# Fitting a minibinder to a MarR-type helical surface

A surface that mixes leucines and methionines with arginines and lysines poses a chemical problem: a binder must cover the greasy patches without stranding charges away from water. The target here was such a surface, on an HTH marR-type domain-containing protein from Kouleothrix, and the binder had 72 residues. All structures and outcomes below were computed, with no affinity measured.

Target sequence: MLRELIGYILQRSAGETLRVMNDANLSMPQMVTLHMLRKCGPFTISVLAERLRLSLAATSHLVERMVQLGFVARTEDASDRRQKQLALTPAGHALIDRLVAARLAETDPILTSLPDDLREQLEGVLELVLAQLRLDTV

Starting binder: DDEDEDEEEEDEAALDYGFEEWFEFKLRKIERRIRRRRRARGGSSGELSASERLLAFLVAMVEMFRQMFGDD

The predicted pose of the binder on its target:
């Protein structure tokens, strides 16, 4: 039952995002990187690798590809020239705007039809599960 | 470790993954972490229990949810 519910939510929520990703030839880790840089950027490759749970080498290759596509730029950190910061370019911002707009324009009815208090309770339960899992993994 | 080297090759392959492949990739990473924790506590290295599989699935789903909706 829980697997079915989660699969249903993702299938309904991911449909428009997947369409935009396919149109832009984005892989999943590239899409996640755009979201993270939009929300939490700028940050270093080391931070990105930790968030993606990828090796530094693989993450560096991912970033180089996104730089070549014109969506991400590297800048030097003023305090540490060895650790370059990653940031979205104007094209990168425009692409993530398309991803967000597609998701919002045809938002999954499950997510928008839930009363706010029920959605908050669901998020709270998921956070408790994550906290328990982190204690178990630590 | 040999597991770390195998993960490096998987990480490189994952750079091109779509949604389902990326979810399965995340799930495998979490399952390995559970096994490593079991070994560190002196436990069995065998197959994951039903509870452990459910746990790994839930963690993977929450991580995918955060990635899709921009939660940190």
């Amino acid at each position: 039952m829980l697997r079915e519910l989660i699969g249903y939510i993702l299938q309904r929520s991911a449909g428009e995002t997947l369409r935009v990703m396919n149109d832009a030839n984005l892989s999943m880790p590239q899409m996640v990187t755009l979201h993270m840089l939009r929300k939490c950027g700028p940050f270093t490759i080391s931070v990105l690798a930790e968030r993606l749970r990828l090796s530094l080498a693989a993450t560096s290759h991912l970033v180089e590809r996104m730089v070549q596509l014109g969506f991400v730029a590297r800048t030097e950190d003023a305090s540490d020239r060895r650790q370059k910061q990653l940031a979205l370019t104007p094209a990168g911002h425009a692409l993530i705007d398309r991803l967000v707009a597609a998701r919002l324009a045809e938002t999954d009815p499950i997510l928008t039809s839930l009363p706010d208090d029920l959605r908050e309770q669901l998020e709270g339960v998921l956070e408790l599960v994550l906290a328990q899992l982190r204690l178990d993994t630590v | 470790d040999d597991e770390d080297e195998d993960e490096e090759e998987e990480d490189e392959a994952a750079l091109d993954y779509g949604f389902e492949e990326w979810f399965e990739f995340k799930l495998r990473k979490i399952e390995r972490r559970i096994r490593r924790r079991r070994r560190a506590r002196g436990g069995s290295s065998g197959e994951l229990s039903a509870s452990e599989r459910l746990l790994a699935f839930l963690v993977a789903m929450v991580e995918m949810f955060r990635q899709m909706f921009g939660d940190d």

A script chose each variant's mutations and applied them to the current lead, the best binder so far. They came in groups, so any explanation involving a single mutation is an inference.

## The hydrophobic patch and its rim

Predicted affinity for the E8D, F19D, R33A, V59I variant went down. Binder F19 had packed against target L10, L18 and M28, whereas aspartate only grazed the last two. A carboxylate among greasy side chains was the likeliest cost, since binder D8 kept the hydrogen bond to target S55.

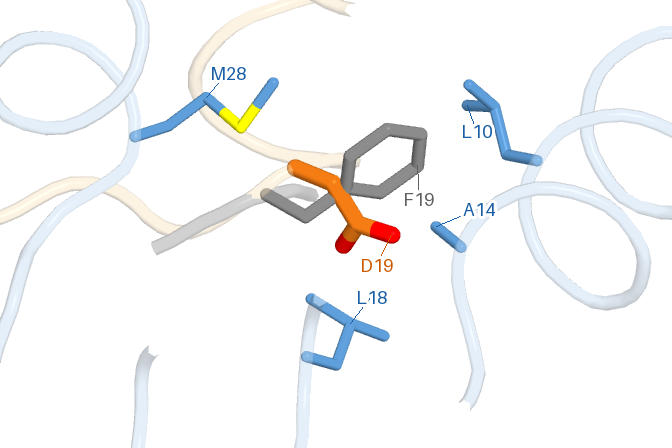
F19D beside target L10, A14, L18 and M28, with the old side chain gray, the new one orange and the target blue. Here and below, any dashes link polar atoms that lie close in one sampled model; the discussion ignores those that don't recur across predictions.

Once E12D, F57I, L58V and F69M were made, the predicted interaction was about as strong as before. Binder M69 gave up packing on target S13 but stayed against R103 and added a backbone hydrogen bond to it. Binder D12 still hydrogen-bonded to target H61. The starting design remained the lead.

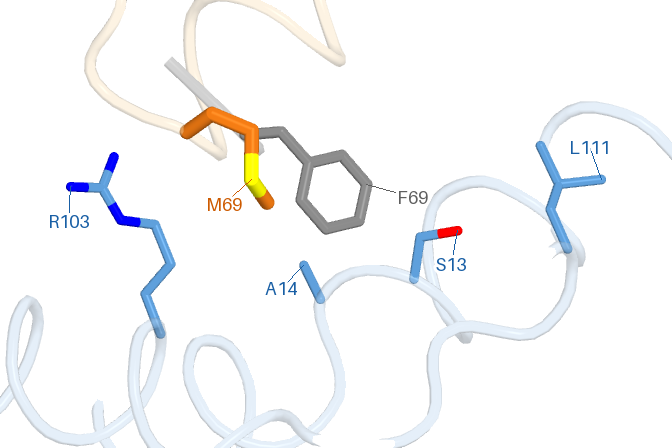
F69M with target S13, A14, R103 and L111.

D11H, L15F, F25D and E63V together were predicted to bind far more weakly, and no reliable pose emerged. In the lead, binder D11 and F25 rested on target L54, binder L15 fitted against target A58, H61 and L62, and binder E63 paired with target R53. Crowding at 15 or charge at 25 could have disrupted this arrangement.

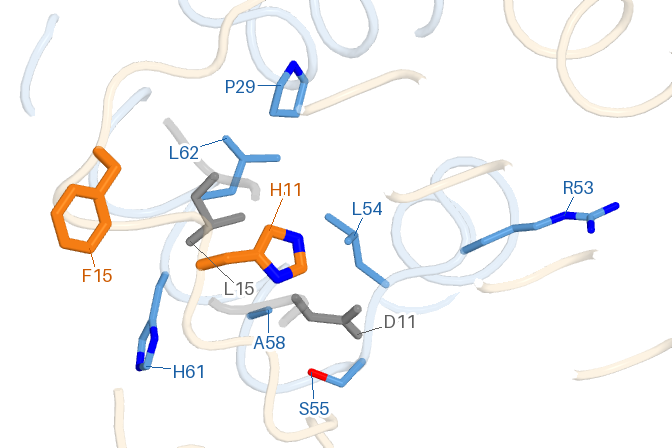
L15F and D11H, overlaid on the earlier pose, with target L54, S55, A58, H61 and L62.

The combination D16Y, M61Y, Q67V and D72Y was likely neutral for binding, and the lead stayed. The binder lost its salt bridge from position 16 to target R65, while its Y61 reached beyond target I6 to L10 and L126, and its Y72 settled on target V100 and R103. New packing may have offset the lost ion pair.

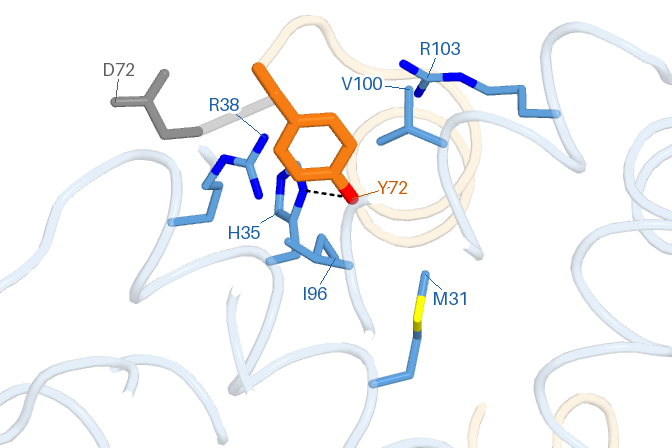
D72Y with target H35, I96, V100 and R103, the old binder overlaid on the new pose.

D1S, E12Y, L55R and M68F strengthened the predicted interaction, and all were carried into a new lead. Binder F68 kept the methionine's contacts with target T17, M28 and M31 and added A14 and L18, suggesting that a broad ring filled this patch better. Binder Y12 traded a hydrogen bond to target H61 for packing that extended to A57. Binder R55 reached target V138, while binder S1 made no lasting contact.

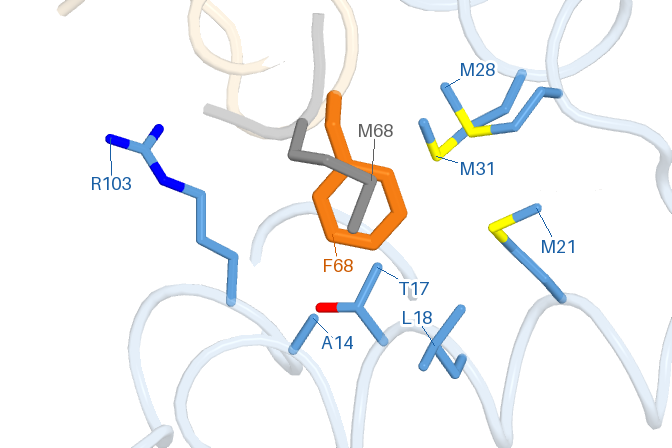
M68F among target A14, T17, L18, M21, M28 and M31.

For D11S, W22K, L58A and F69V, the prediction was a large loss of affinity, without a dependable pose. Binder W22 had covered target M28, P29, L52 and L54, a poor setting for lysine's charge. Shrinking binder L58 and F69 may also have cost packing on target L133, S13 and R103.

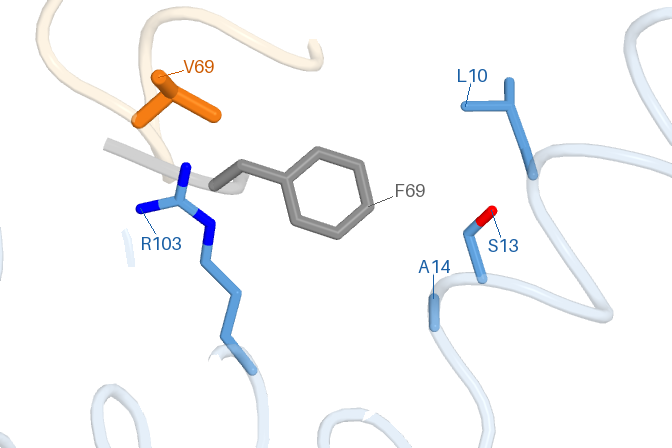
F69V, overlaid on the earlier pose, with target L10, S13, A14 and R103.

## Around the target's terminal helices

Predicted affinity for the K26F, R38K, R55A, M61A variant stayed about level, so it was not adopted. Binder F26 replaced a like-charge encounter with target R53 by packing against it, and binder A55 met target L133. Meanwhile, binder A61 only brushed target I6, and the binder's E63 lost its salt bridge to target R53. Gains and losses plausibly cancelled.

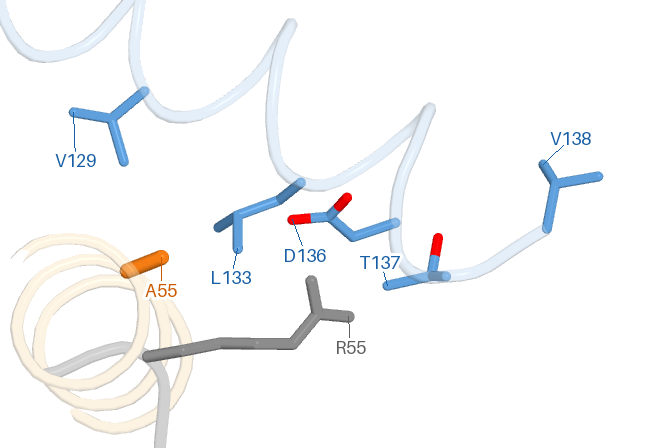
R55A near target L133, D136, T137 and V138.

With F19P, F57E, F65L and D71L in place, the modelled interaction was strengthened, and this variant became the current lead. Binder P19 kept contact with target L10 and M28 and added M21. Proline is nonpolar and often suits the start of a helix, where this one sat. Binder L65 packed on target I9, where phenylalanine had met L10. Although binder E57 and L71 made only glancing contacts, binder F23, E24 and L58 now packed on target I6, R3 and L2, respectively.

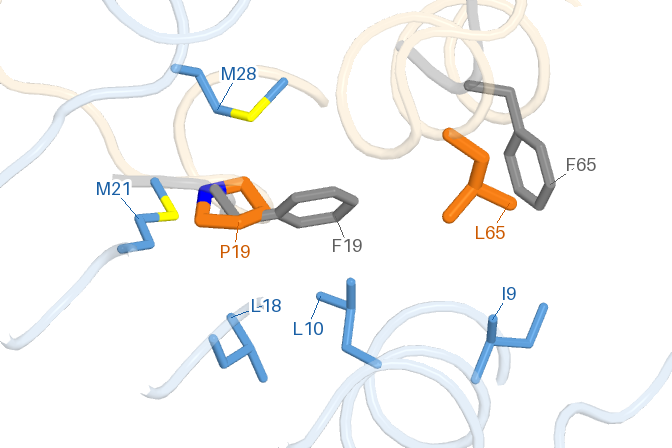
F19P and F65L with target I9, L10, L18, M21 and M28.

Against this lead, A14K, R55Y, L58F and L71A came out far weaker in prediction, with no trustworthy pose. Binder L58 had nestled against target L2 and L133, and binder R55 against target D136, so aromatic rings may have crowded that corner. Binder K14 also brought charge near target P29 and L54.

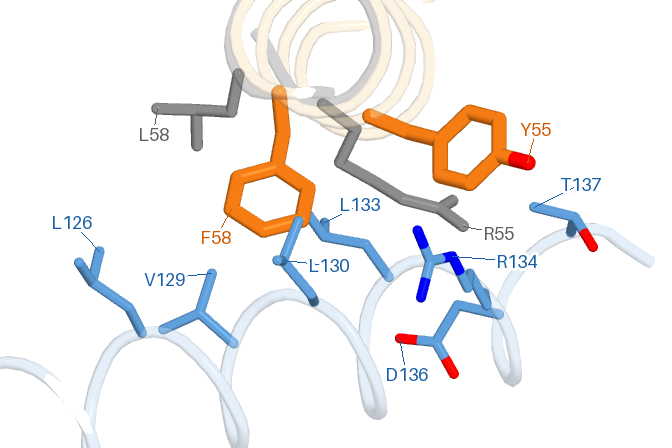
R55Y and L58F, overlaid on the earlier pose, with target V129, L130, L133 and D136.

D16L, E20K, E24M and R41P were likely very detrimental to binding. The binder lost salt bridges from position 16 to target R65 and from 24 to target R3, although its M24 still packed there. Binder K20 no longer rested on target L10. Removing acids may have hurt near these arginines, and proline could have distorted the binder's second helix.

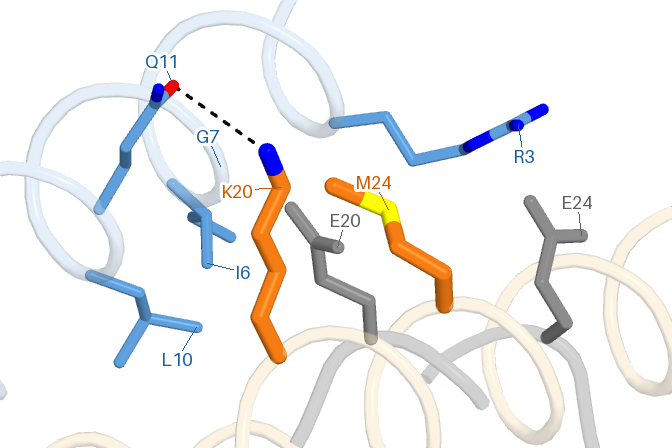
E20K and E24M with target R3, I6, G7 and L10.

## The aromatic contacts and their neighbors

E8S, E24A, E57D and F68N greatly weakened the predicted interaction. Binder F68 had spanned target L10, A14, T17, L18, M28 and M31, and the small, polar asparagine offered only a backbone hydrogen bond to target R103. Binder D57 took over the salt bridge to target R3 from position 24, apparently too little to compensate, and binder S8 lost hold of target S55.

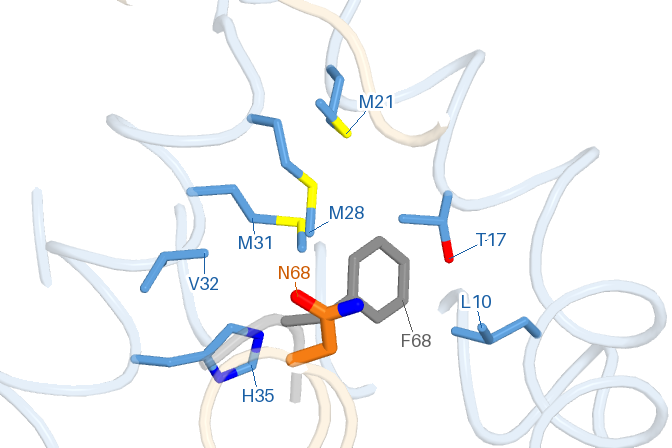
F68N with target L10, T17, M21, M28 and M31.

The forecast for E20K, F23M, E57D and E63Y was a large drop in affinity. Binder K20 again left target L10, as did its neighbor P19, and binder E24 lost its salt bridge to target R3. Binder M23 still packed on target I6, while binder Y63 found no steady partner. Lysine at 20 was a recurring suspect, though never tested alone.

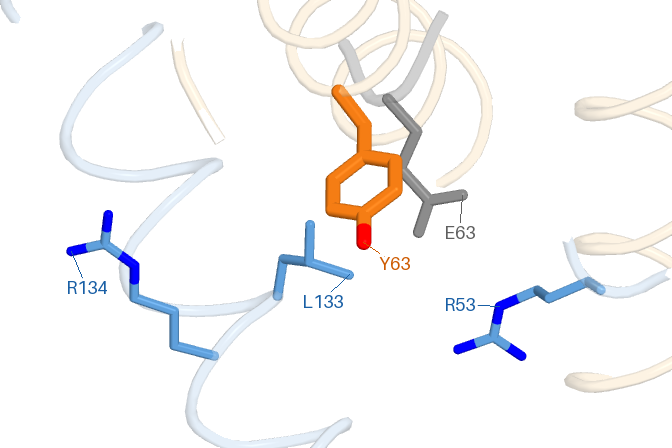
E63Y near target R53, L133 and R134.

Predicted affinity fell for the E8A, R66Y, F69W, D72E variant. The binder lost its hydrogen bond from position 8 to target S55 and its salt bridge from 72 to target R51. Binder W69 held onto target R103 and traded A14 for I9 and S13, while binder Y66 stayed unengaged. The lost polar contacts were a possible cause.

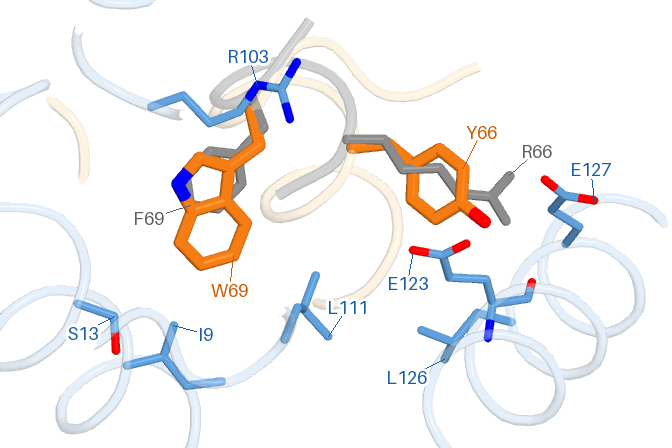
F69W and R66Y with target I9, S13, R103, L126 and E127.

Once E24K, L27Y, L58V and F68Y were made, the computed interaction was undermined. Binder Y68 kept target T17, M28 and M31 but lost L10, A14 and L18, perhaps because its hydroxyl was awkward to bury. Binder K24 reversed the charge that had paired with target R3 and lost that contact. Binder V58 retained the leucine's partners.

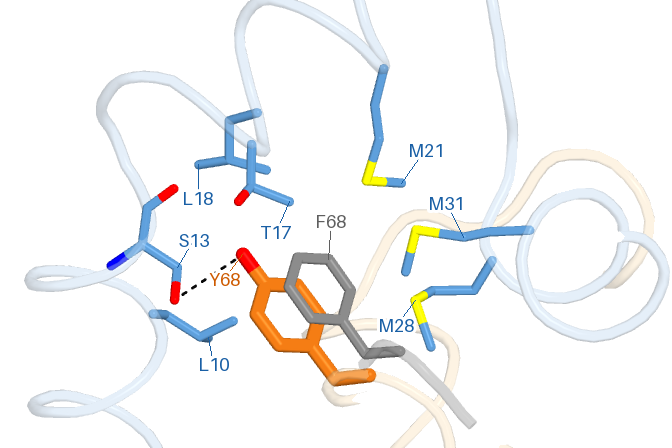
F68Y with target L10, T17, L18, M28 and M31.

## The turn after the binder's first helix

D16E, G18I, E57M and F68I were predicted to bind far more weakly than the lead, and gave no convincing pose. Binder G18 had sat in a loop close to target M21 and M28, where a branched side chain might clash or strain the turn. Isoleucine at binder position 68, though nonpolar, probably could not match the ring's reach.

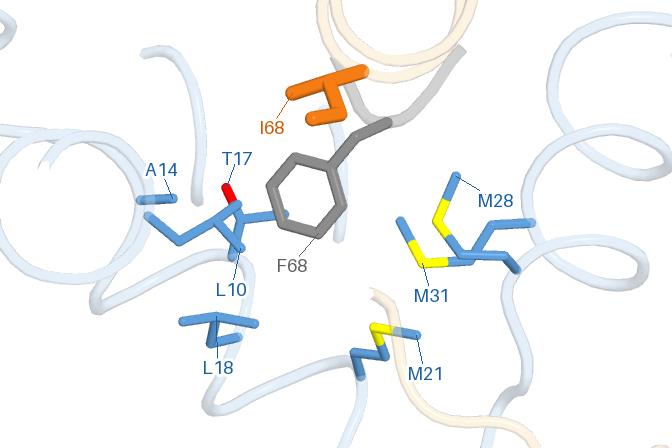
F68I, overlaid on the earlier pose, with target L10, A14, T17, L18, M28 and M31.

E8G, D16E, G18V and P19I were likely to damage binding severely, and the pose was again uncertain. Replacing both glycine and proline may have reshaped the binder turn that faced target L10, M21 and M28. This variant also shared D16E with the previous one, so the turn could not be blamed alone.

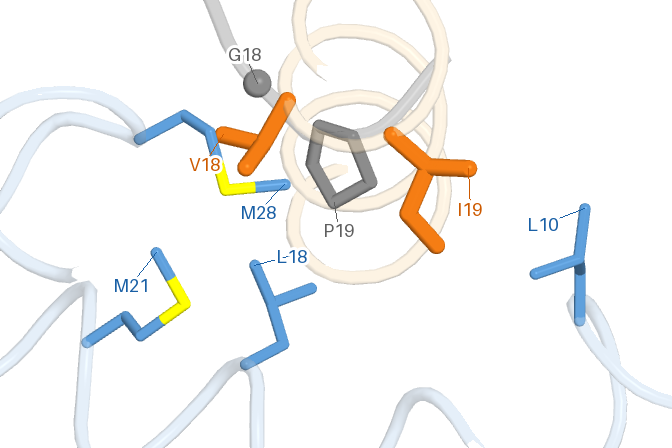
P19I and G18V with target L10, L18, M21 and M28.

L15K, R37K, R41H and F69L sharply weakened the predicted interaction. Binder K15 kept its backbone hydrogen bond to target S27 but stopped packing on A58 and R65, and neighboring binder D16 lost its salt bridge to that arginine. A positive charge beside target R65 plausibly unsettled the helix. Binder L69 held target R103 but lost A14.

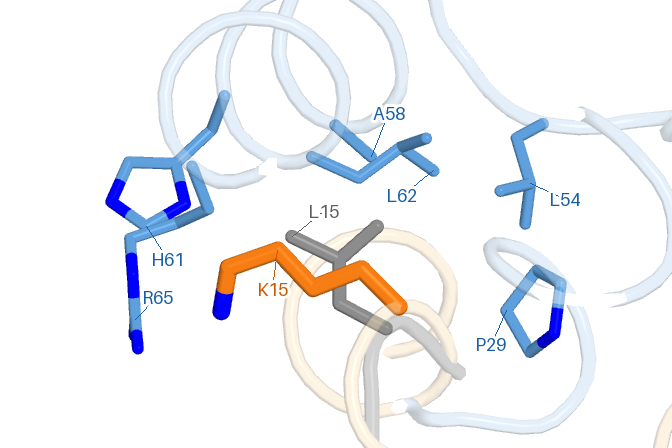
L15K with target L54, A58, H61, L62 and R65.

## What this target wants

The best design overall carried D1S, E12Y, L55R and M68F, followed by F19P, F57E, F65L and D71L. It had a confidently modelled interface and was predicted to bind far better than the start.

Final binder: SDEDEDEEEEDYAALDYGPEEWFEFKLRKIERRIRRRRRARGGSSGELSASERLRAELVAMVEMLRQFFGLD

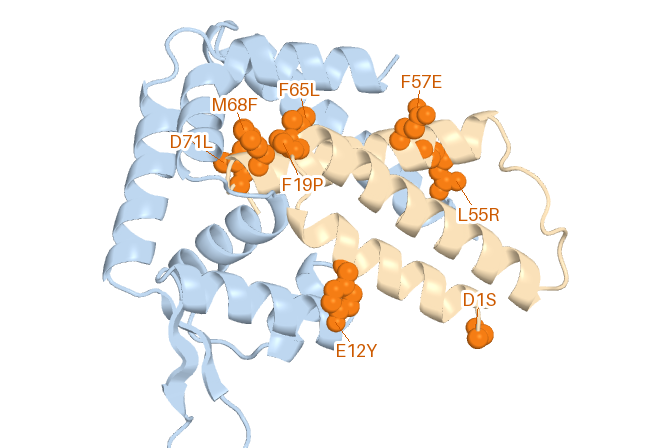
The final complex, with the target pale blue, the binder pale orange and side chains that differ from the start as orange spheres.

The predictions favored a nonpolar center around target M28, covered by binder F68, W22 and a compact P19 following G18. On one side, binder Y12 and L15 lay against target A58 and H61. On the other, binder F23, L58 and L65 supplied hydrophobic packing against the target's terminal helices. Binder F69 met target R103, though methionine there was tolerated in one variant.

At the rim, the predictions favored acids: binder E8 and D11 by target S55, and binder D16, E24 and D72 opposite target R65, R3 and R51. Not all were indispensable, since D16Y and D72Y appeared together in a neutral variant.

With the caveat that no mutation was tested alone, the predictions argued against charge at binder positions 15, 19 and 22, lysine at 20 or 24, branched residues at 18, and asparagine, tyrosine or isoleucine in place of F68.